Student: The target is an HTH marR-type domain-containing protein from Hyphomicrobiales: MIELLFFAYRDFVADPDRILAEYGFGRAHHRVLHFVDRHPGLTIAELLDILRITKQSLNRVLKELIEQGYIAQRTGTSDRRHRLLTCTPKGRQLAQRLAGVQGRRVRRALAEMGPSLREPASRFLLAMIEPEERAAVSRLIAGGEPTAEIPAGNGACP

The starting binder is a nanobody: QVQLVESGGGSVQAGGSLRLSCAASGNTLSLYSMGWFRQGPGKEREGVASIRLWNGYTYYTDSVKGRFTISQDNAKNTIYLQMNSLKPEDTAMYFCAGRTKSSIDPLDLSDFVYWGRGTQVTVSS

Backbone model:
Amino acid sequence: MIELLFFAYRDFVADPDRILAEYGFGRAHHRVLHFVDRHPGLTIAELLDILRITKQSLNRVLKELIEQGYIAQRTGTSDRRHRLLTCTPKGRQLAQRLAGVQGRRVRRALAEMGPSLREPASRFLLAMIEPEERAAVSRLIAGGEPTAEIPAGNGACP
Amino acid sequence: QVQLVESGGGSVQAGGSLRLSCAASGNTLSLYSMGWFRQGPGKEREGVASIRLWNGYTYYTDSVKGRFTISQDNAKNTIYLQMNSLKPEDTAMYFCAGRTKSSIDPLDLSDFVYWGRGTQVTVSS
Repeated sequence: MIELLFFAYRDFVADPDRILAEYGFGRAHHRVLHFVDRHPGLTIAELLDILRITKQSLNRVLKELIEQGYIAQRTGTSDRRHRLLTCTPKGRQLAQRLAGVQGRRVRRALAEMGPSLREPASRFLLAMIEPEERAAVSRLIAGGEPTAEIPAGNGACP
Repeated sequence: QVQLVESGGGSVQAGGSLRLSCAASGNTLSLYSMGWFRQGPGKEREGVASIRLWNGYTYYTDSVKGRFTISQDNAKNTIYLQMNSLKPEDTAMYFCAGRTKSSIDPLDLSDFVYWGRGTQVTVSS
């Protein structure tokens, strides 16, 4: 199981790495793009909570993504001190391309397992997460905007 | 399949305090945010405060900052609104609301899909 997780992760991230190389981006750029595209209106503090990286590392990646036109930052209407993050159309296009290549791998693997194993596979992944974080992670995942790989619930897909 | 039930409304003199509660039941893990909206006499419904349930981050409209505090008790699927230093202009029907998706504006009325029936708050001078 330990080594299976290693090899599965290796191949899971290799797919988007090839796309990211075209842009001079790395996995940190990918993760930021992914979550901002999924969750319009995230703050920097919330991204730090999700990614669990240093503020300095996030600021460097975010500066590059904003300067190159992938992410926009705006002041919150409720609290002008909050900086709210969204993807630009350019950023959304790249984020959805990256999610698309990973989604195809997940769909292929699930198809090989058969429909009865989809729910057990999801339970296994959730069980790998710290017990005290599971509710928060589940709410975060369910609240995201639909992507090519993470379909929305009924009526949420454009 | 989420039901929201408010409690804690009432009448109070200006400068007083009230604590509102909203208990959620049903498919509560589908909720991304919960919040409080209010509608005063002859006014449109407006956002007061909201909380993102996954991380506890809070948002307030300007007119209540420093006076109102939203909080959550995840074990009870309940949010609270502690209202201090109440003013006559705070008189309104207060509604609990919930939404299932993230949104750029945490107090945008149009994004909330579950609504309680409301609880009246009356602040006399």

Where do they meet?

Tutor: The target offers helical residues such as Glu46, Ile50 and Arg139, loops around Pro40, His82 and Gly143, and strands bearing Arg74 and Thr86. All three of the binder's CDR loops reach this surface. Numbering runs sequentially along each chain, without an antibody scheme. Every structure and binding outcome here is computed, not measured. Each step edits the binder and is compared with the baseline, the best design so far.

Student: The first step is R52H+L53S+K101L. What do the original residues do?

Tutor: In CDR2, Arg52 forms a salt bridge with target Glu46 and hydrogen-bonds to the Gly41 backbone, while Leu53 rests on target Arg139. In CDR3, Lys101 hydrogen-bonds to the target's Ala142 backbone and lies against Gly143. Computed binding goes down sharply. No reliable pose emerges, so we cannot read new contacts or apportion blame.

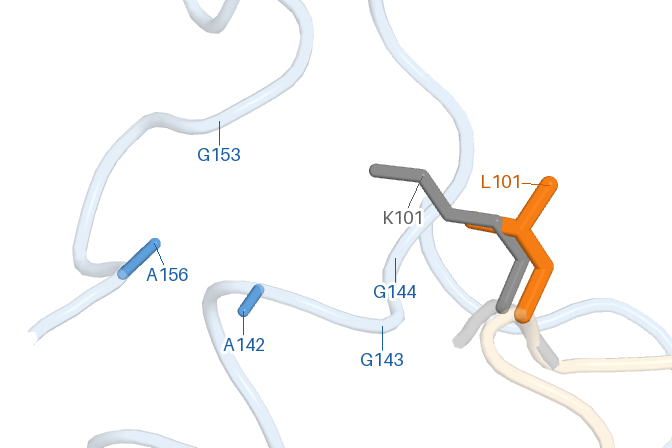
K101L is shown near target Ala142, Gly143 and Gly144, with the old side chain gray, the new one orange and target residues blue. Throughout, dashed lines are the polar contacts of just the one model drawn; the text counts only contacts that most of the models share.

Student: What about I104V, in CDR3?

Tutor: Ile104 sits against target Pro40, Arg74 and Thr86. The edit is predicted to be tolerated, with no gain, so the baseline stays. The shorter valine keeps Pro40 and Thr86 but misses Arg74, suggesting that this contact is dispensable here.

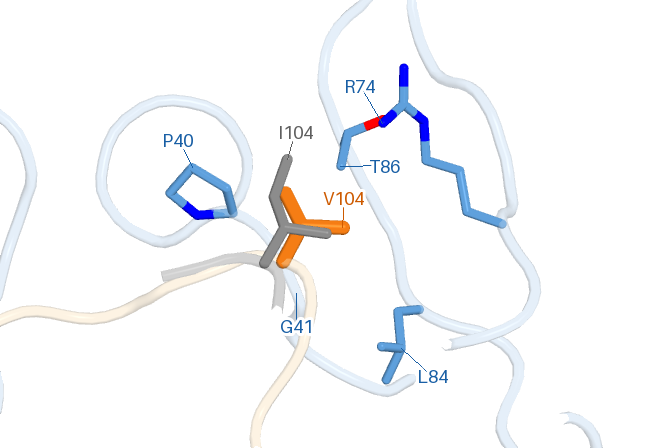
I104V is shown with target Pro40, Arg74, Leu84 and Thr86.

Student: And T28V, in CDR1?

Tutor: Thr28 makes a backbone hydrogen bond to target Arg139. Predicted binding is unchanged, and threonine stays. Valine makes the same bond, which presumably does not need the threonine hydroxyl.

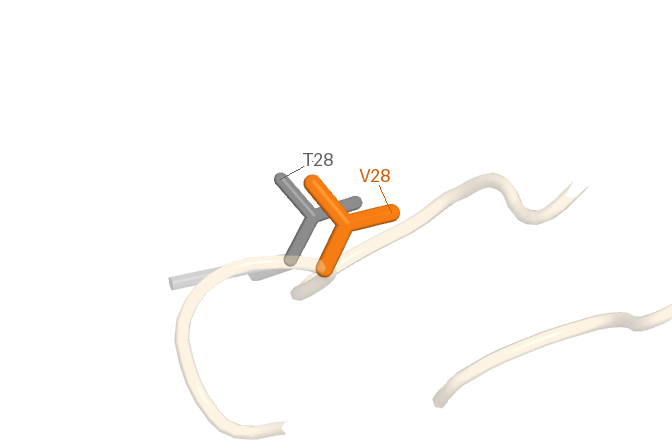
T28V is shown with no target residue close enough to draw.

Student: How does S102I fare?

Tutor: CDR3's Ser102 lies against target His39 and hydrogen-bonds to the Gly143 backbone through both its backbone and its side chain. The edit is predicted to impair binding, and the pose becomes uncertain. Isoleucine has no hydroxyl and may be too bulky so close to the target backbone.

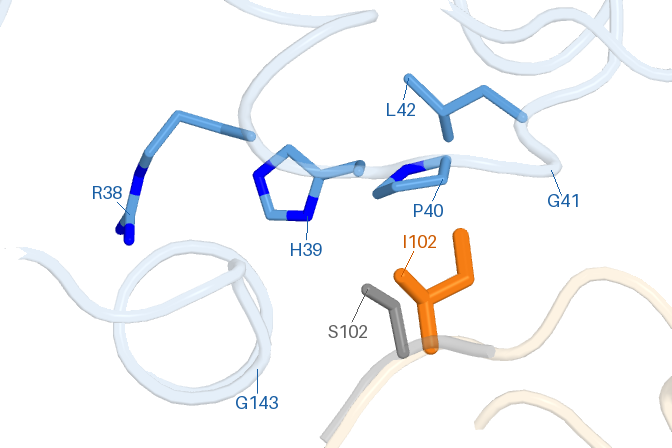
S102I is shown with target His39, Pro40 and Gly143.

Student: Next is N55S, in CDR2.

Tutor: Asn55 hydrogen-bonds to target Glu46. Predicted binding is greatly improved, making this the new baseline. Ser55 keeps the bond and also nestles against Glu46. Elsewhere, binder Trp54 gains contact with target Leu42, and binder Tyr32 trades its Leu140 contact for a hydrogen bond to His39. Binder Tyr57 loses its bond to Asp49. The smaller side chain may let CDR2 settle more snugly.

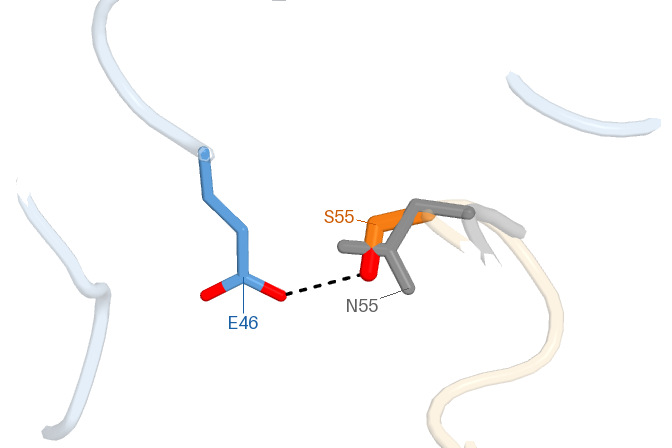
N55S is shown with target Glu46.

Student: What happens with Y57S+R99E+K101E?

Tutor: CDR2's Tyr57 leans on target Glu46, CDR3's Arg99 has no lasting contact, and Lys101 meets target Ala142 and Gly143. The combination is predicted to be severely damaging, and leaves no dependable pose. It removes an aromatic ring and reverses two charges, with target Glu145 near position 101. Lost packing or repulsion could each contribute.

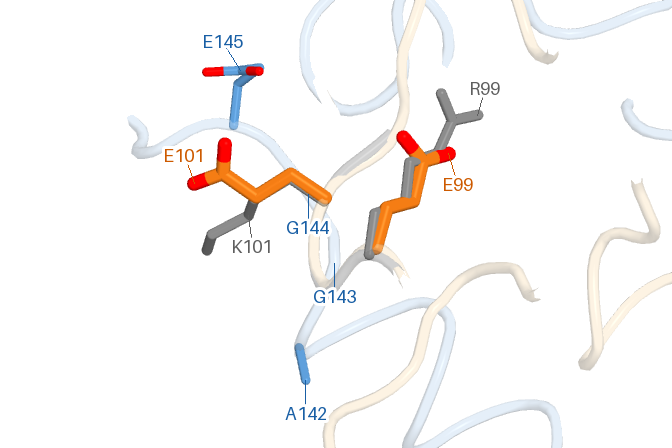
K101E and R99E are shown on the earlier design's pose, with target Ala142, Gly143, Gly144 and Glu145.

Student: And Y57D alone?

Tutor: This also replaces the ring resting on target Glu46. Computed binding goes down. Asp57 puts a negative charge close to that glutamate, so repulsion probably adds to the loss of packing.

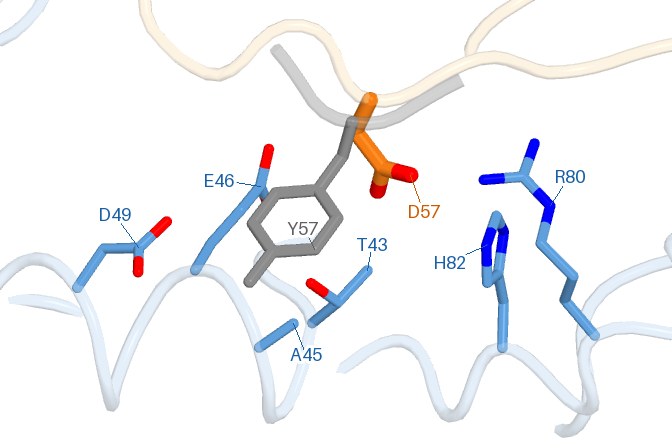
Y57D is shown with target Thr43, Glu46, Asp49 and His82.

Student: What does P106W do in CDR3?

Tutor: Pro106 only grazes target Leu84. Predicted binding is essentially unchanged, and proline stays. Tryptophan merely brushes target Thr43, Glu46 and Leu84, though binder Tyr57 regains its bond to Asp49. The large ring apparently finds no pocket to fill.

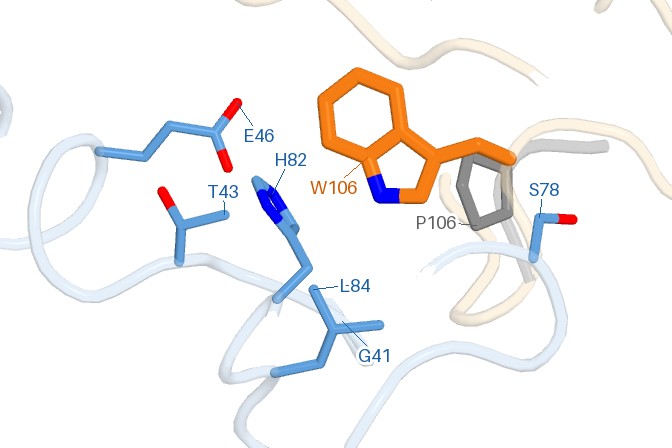
P106W is shown with target Thr43, Glu46 and Leu84.

Student: Now R52M+K101Y+D105T.

Tutor: Arg52 holds target Glu46 and Gly41, Lys101 meets Ala142 and Gly143, and CDR3's Asp105 lightly touches Thr77 and Ser78. These edits are predicted to impair binding severely. Met52 only skims Glu46, Tyr101 only skims Gly143, and Thr105 makes no lasting contact. Losing the salt bridge and hydrogen bonds is a plausible cause, but no edit is isolated.

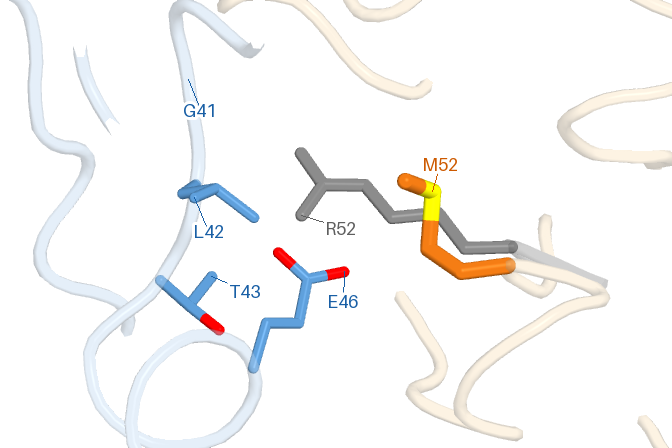
R52M is shown with target Gly41, Leu42, Thr43 and Glu46.

Student: How about L107F?

Tutor: Leu107, in CDR3, makes glancing contact with target Ser78. The edit is predicted to be tolerated but is not carried forward. Phenylalanine rests more fully on Ser78, and binder Tyr57 gains a hydrogen bond to target His82. A small polar residue probably gives the ring little to bury.

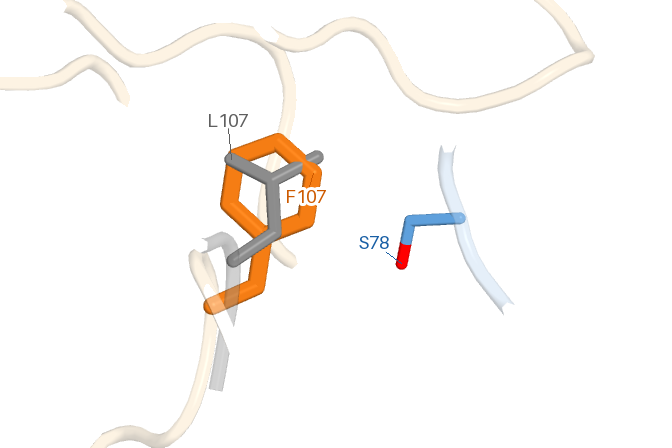
L107F is shown with target Ser78.

Student: And T100L, in the same loop?

Tutor: Thr100 just reaches target Ala142 and Gly143. Computed binding holds level, as does the baseline. Leucine makes the same faint contacts, while binder Ile104 slips off target Arg74. Position 100 seems too peripheral to use the extra hydrophobic surface.

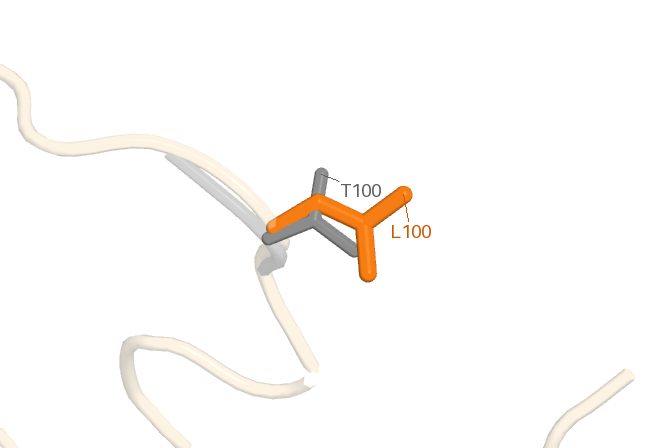
T100L is shown with no target residue close enough to draw.

Student: What about L29S+K101R+I104M?

Tutor: CDR1's Leu29 grazes target Ala135 and Arg139. Lys101 still meets Ala142 and Gly143, and Ile104 lies on Arg74 and Thr86. The combination is predicted to be advantageous and becomes the baseline. Ser29 only brushes Arg139, but Arg101 forms a salt bridge with target Glu145 and rests on Pro146. Met104 spreads across target Pro40, Arg74, Leu84 and Thr86. Binder Ser103 gains a backbone-to-backbone hydrogen bond with Pro40, and Tyr57 bonds to His82. Arginine's reach and methionine's flexibility may both help, though their effects cannot be separated.

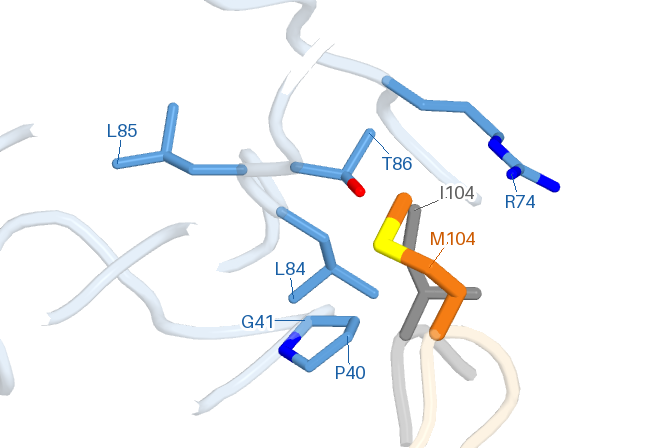
I104M is shown with target Pro40, Arg74, Leu84 and Thr86.

Student: Then comes S55N, restoring the starting residue.

Tutor: Ser55 both hydrogen-bonds to target Glu46 and packs against it. Predicted binding is greatly reduced, so serine stays. Asparagine keeps the bond but loses the close fit. Binder Trp54 leaves target Leu42 and Pro106 leaves Leu84, although Arg101 gains Gly143. Serine is favored in both backgrounds, which points to fit rather than the hydrogen bond alone.

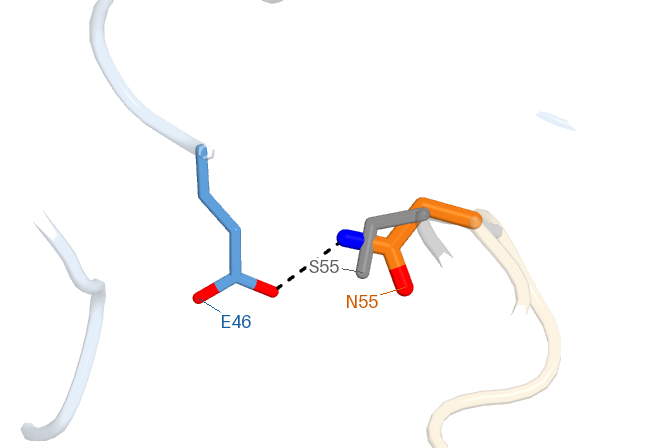
S55N is shown with target Glu46.

Student: What does L53Q do?

Tutor: Leu53 lies against target Arg139. The edit is predicted to be damaging. Glutamine still lies there, so the contacts do not explain the drop. Perhaps leucine better suits the nonpolar stem of the arginine.

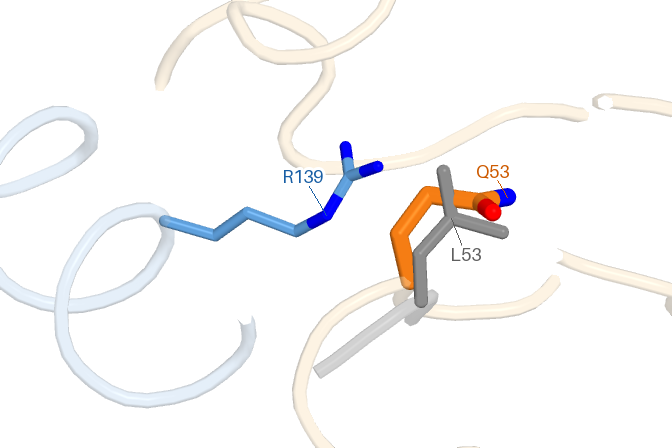
L53Q is shown with target Arg139.

Student: And D105S+D108E, in CDR3?

Tutor: Neither aspartate has a lasting target contact in the baseline. Computed binding goes up, and both edits are kept. Ser105 brushes target Arg74, Glu108 stays clear of the target, and binder Met104 gains contact with Gly41. These small differences hardly explain the gain or assign it to either edit, though the loop may settle differently.

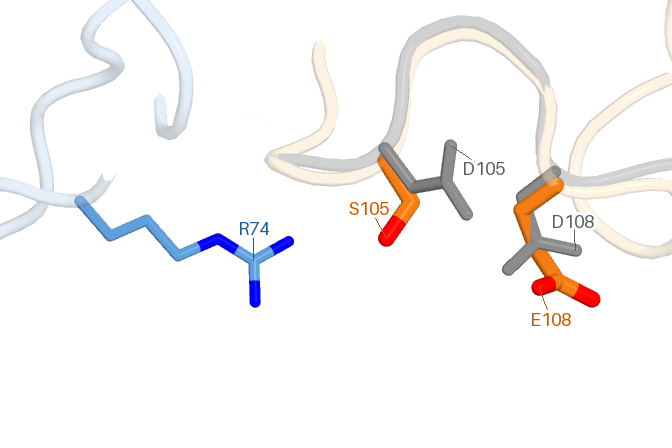
D105S and D108E are shown with target Arg74.

Student: Which design comes out best overall?

Tutor: This one: QVQLVESGGGSVQAGGSLRLSCAASGNTSSLYSMGWFRQGPGKEREGVASIRLWSGYTYYTDSVKGRFTISQDNAKNTIYLQMNSLKPEDTAMYFCAGRTRSSMSPLELSDFVYWGRGTQVTVSS

It carries L29S+N55S+K101R+I104M+D105S+D108E. Predicted binding is greatly improved over the start, and the modelled interface is confident.

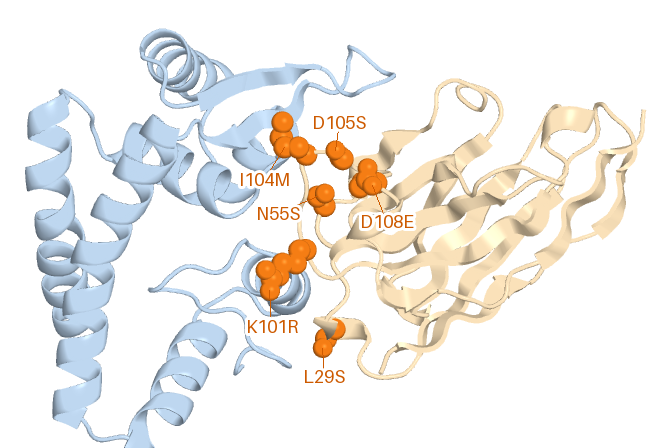
The final complex is shown with the target pale blue, the binder pale orange and side chains that differ from the start as orange spheres.

Student: So what does this target want from a binder?

Tutor: The predictions favor a CDR2 fitted around target Glu46, with positive Arg52, small polar Ser55 and aromatic Tyr57. Serine at 55 has the clearest support, while Arg52 is only ever replaced alongside other edits. Nonpolar Leu53 is favored against target Arg139. Trp54, never edited, spans target Glu46, Ile50, Ala136, Arg139 and Leu140, and CDR1 holds Arg139 through its backbone.

In CDR3, the predictions favor small Ser102 against target His39 and Gly143, and a hydrophobic residue at 104 over Pro40 and the strands. Met104 and Arg101 arrive together, so neither has separate support. Arg101 still rests on target Pro146 in the final model, but its salt bridge is not evident there.

They argue against asparagine at binder position 55, aspartate at 57, glutamine at 53 and isoleucine at 102, and more tentatively against losing the positive charges at 52 and 101. Extra hydrophobic bulk at 100, 106 or 107 brings no predicted gain.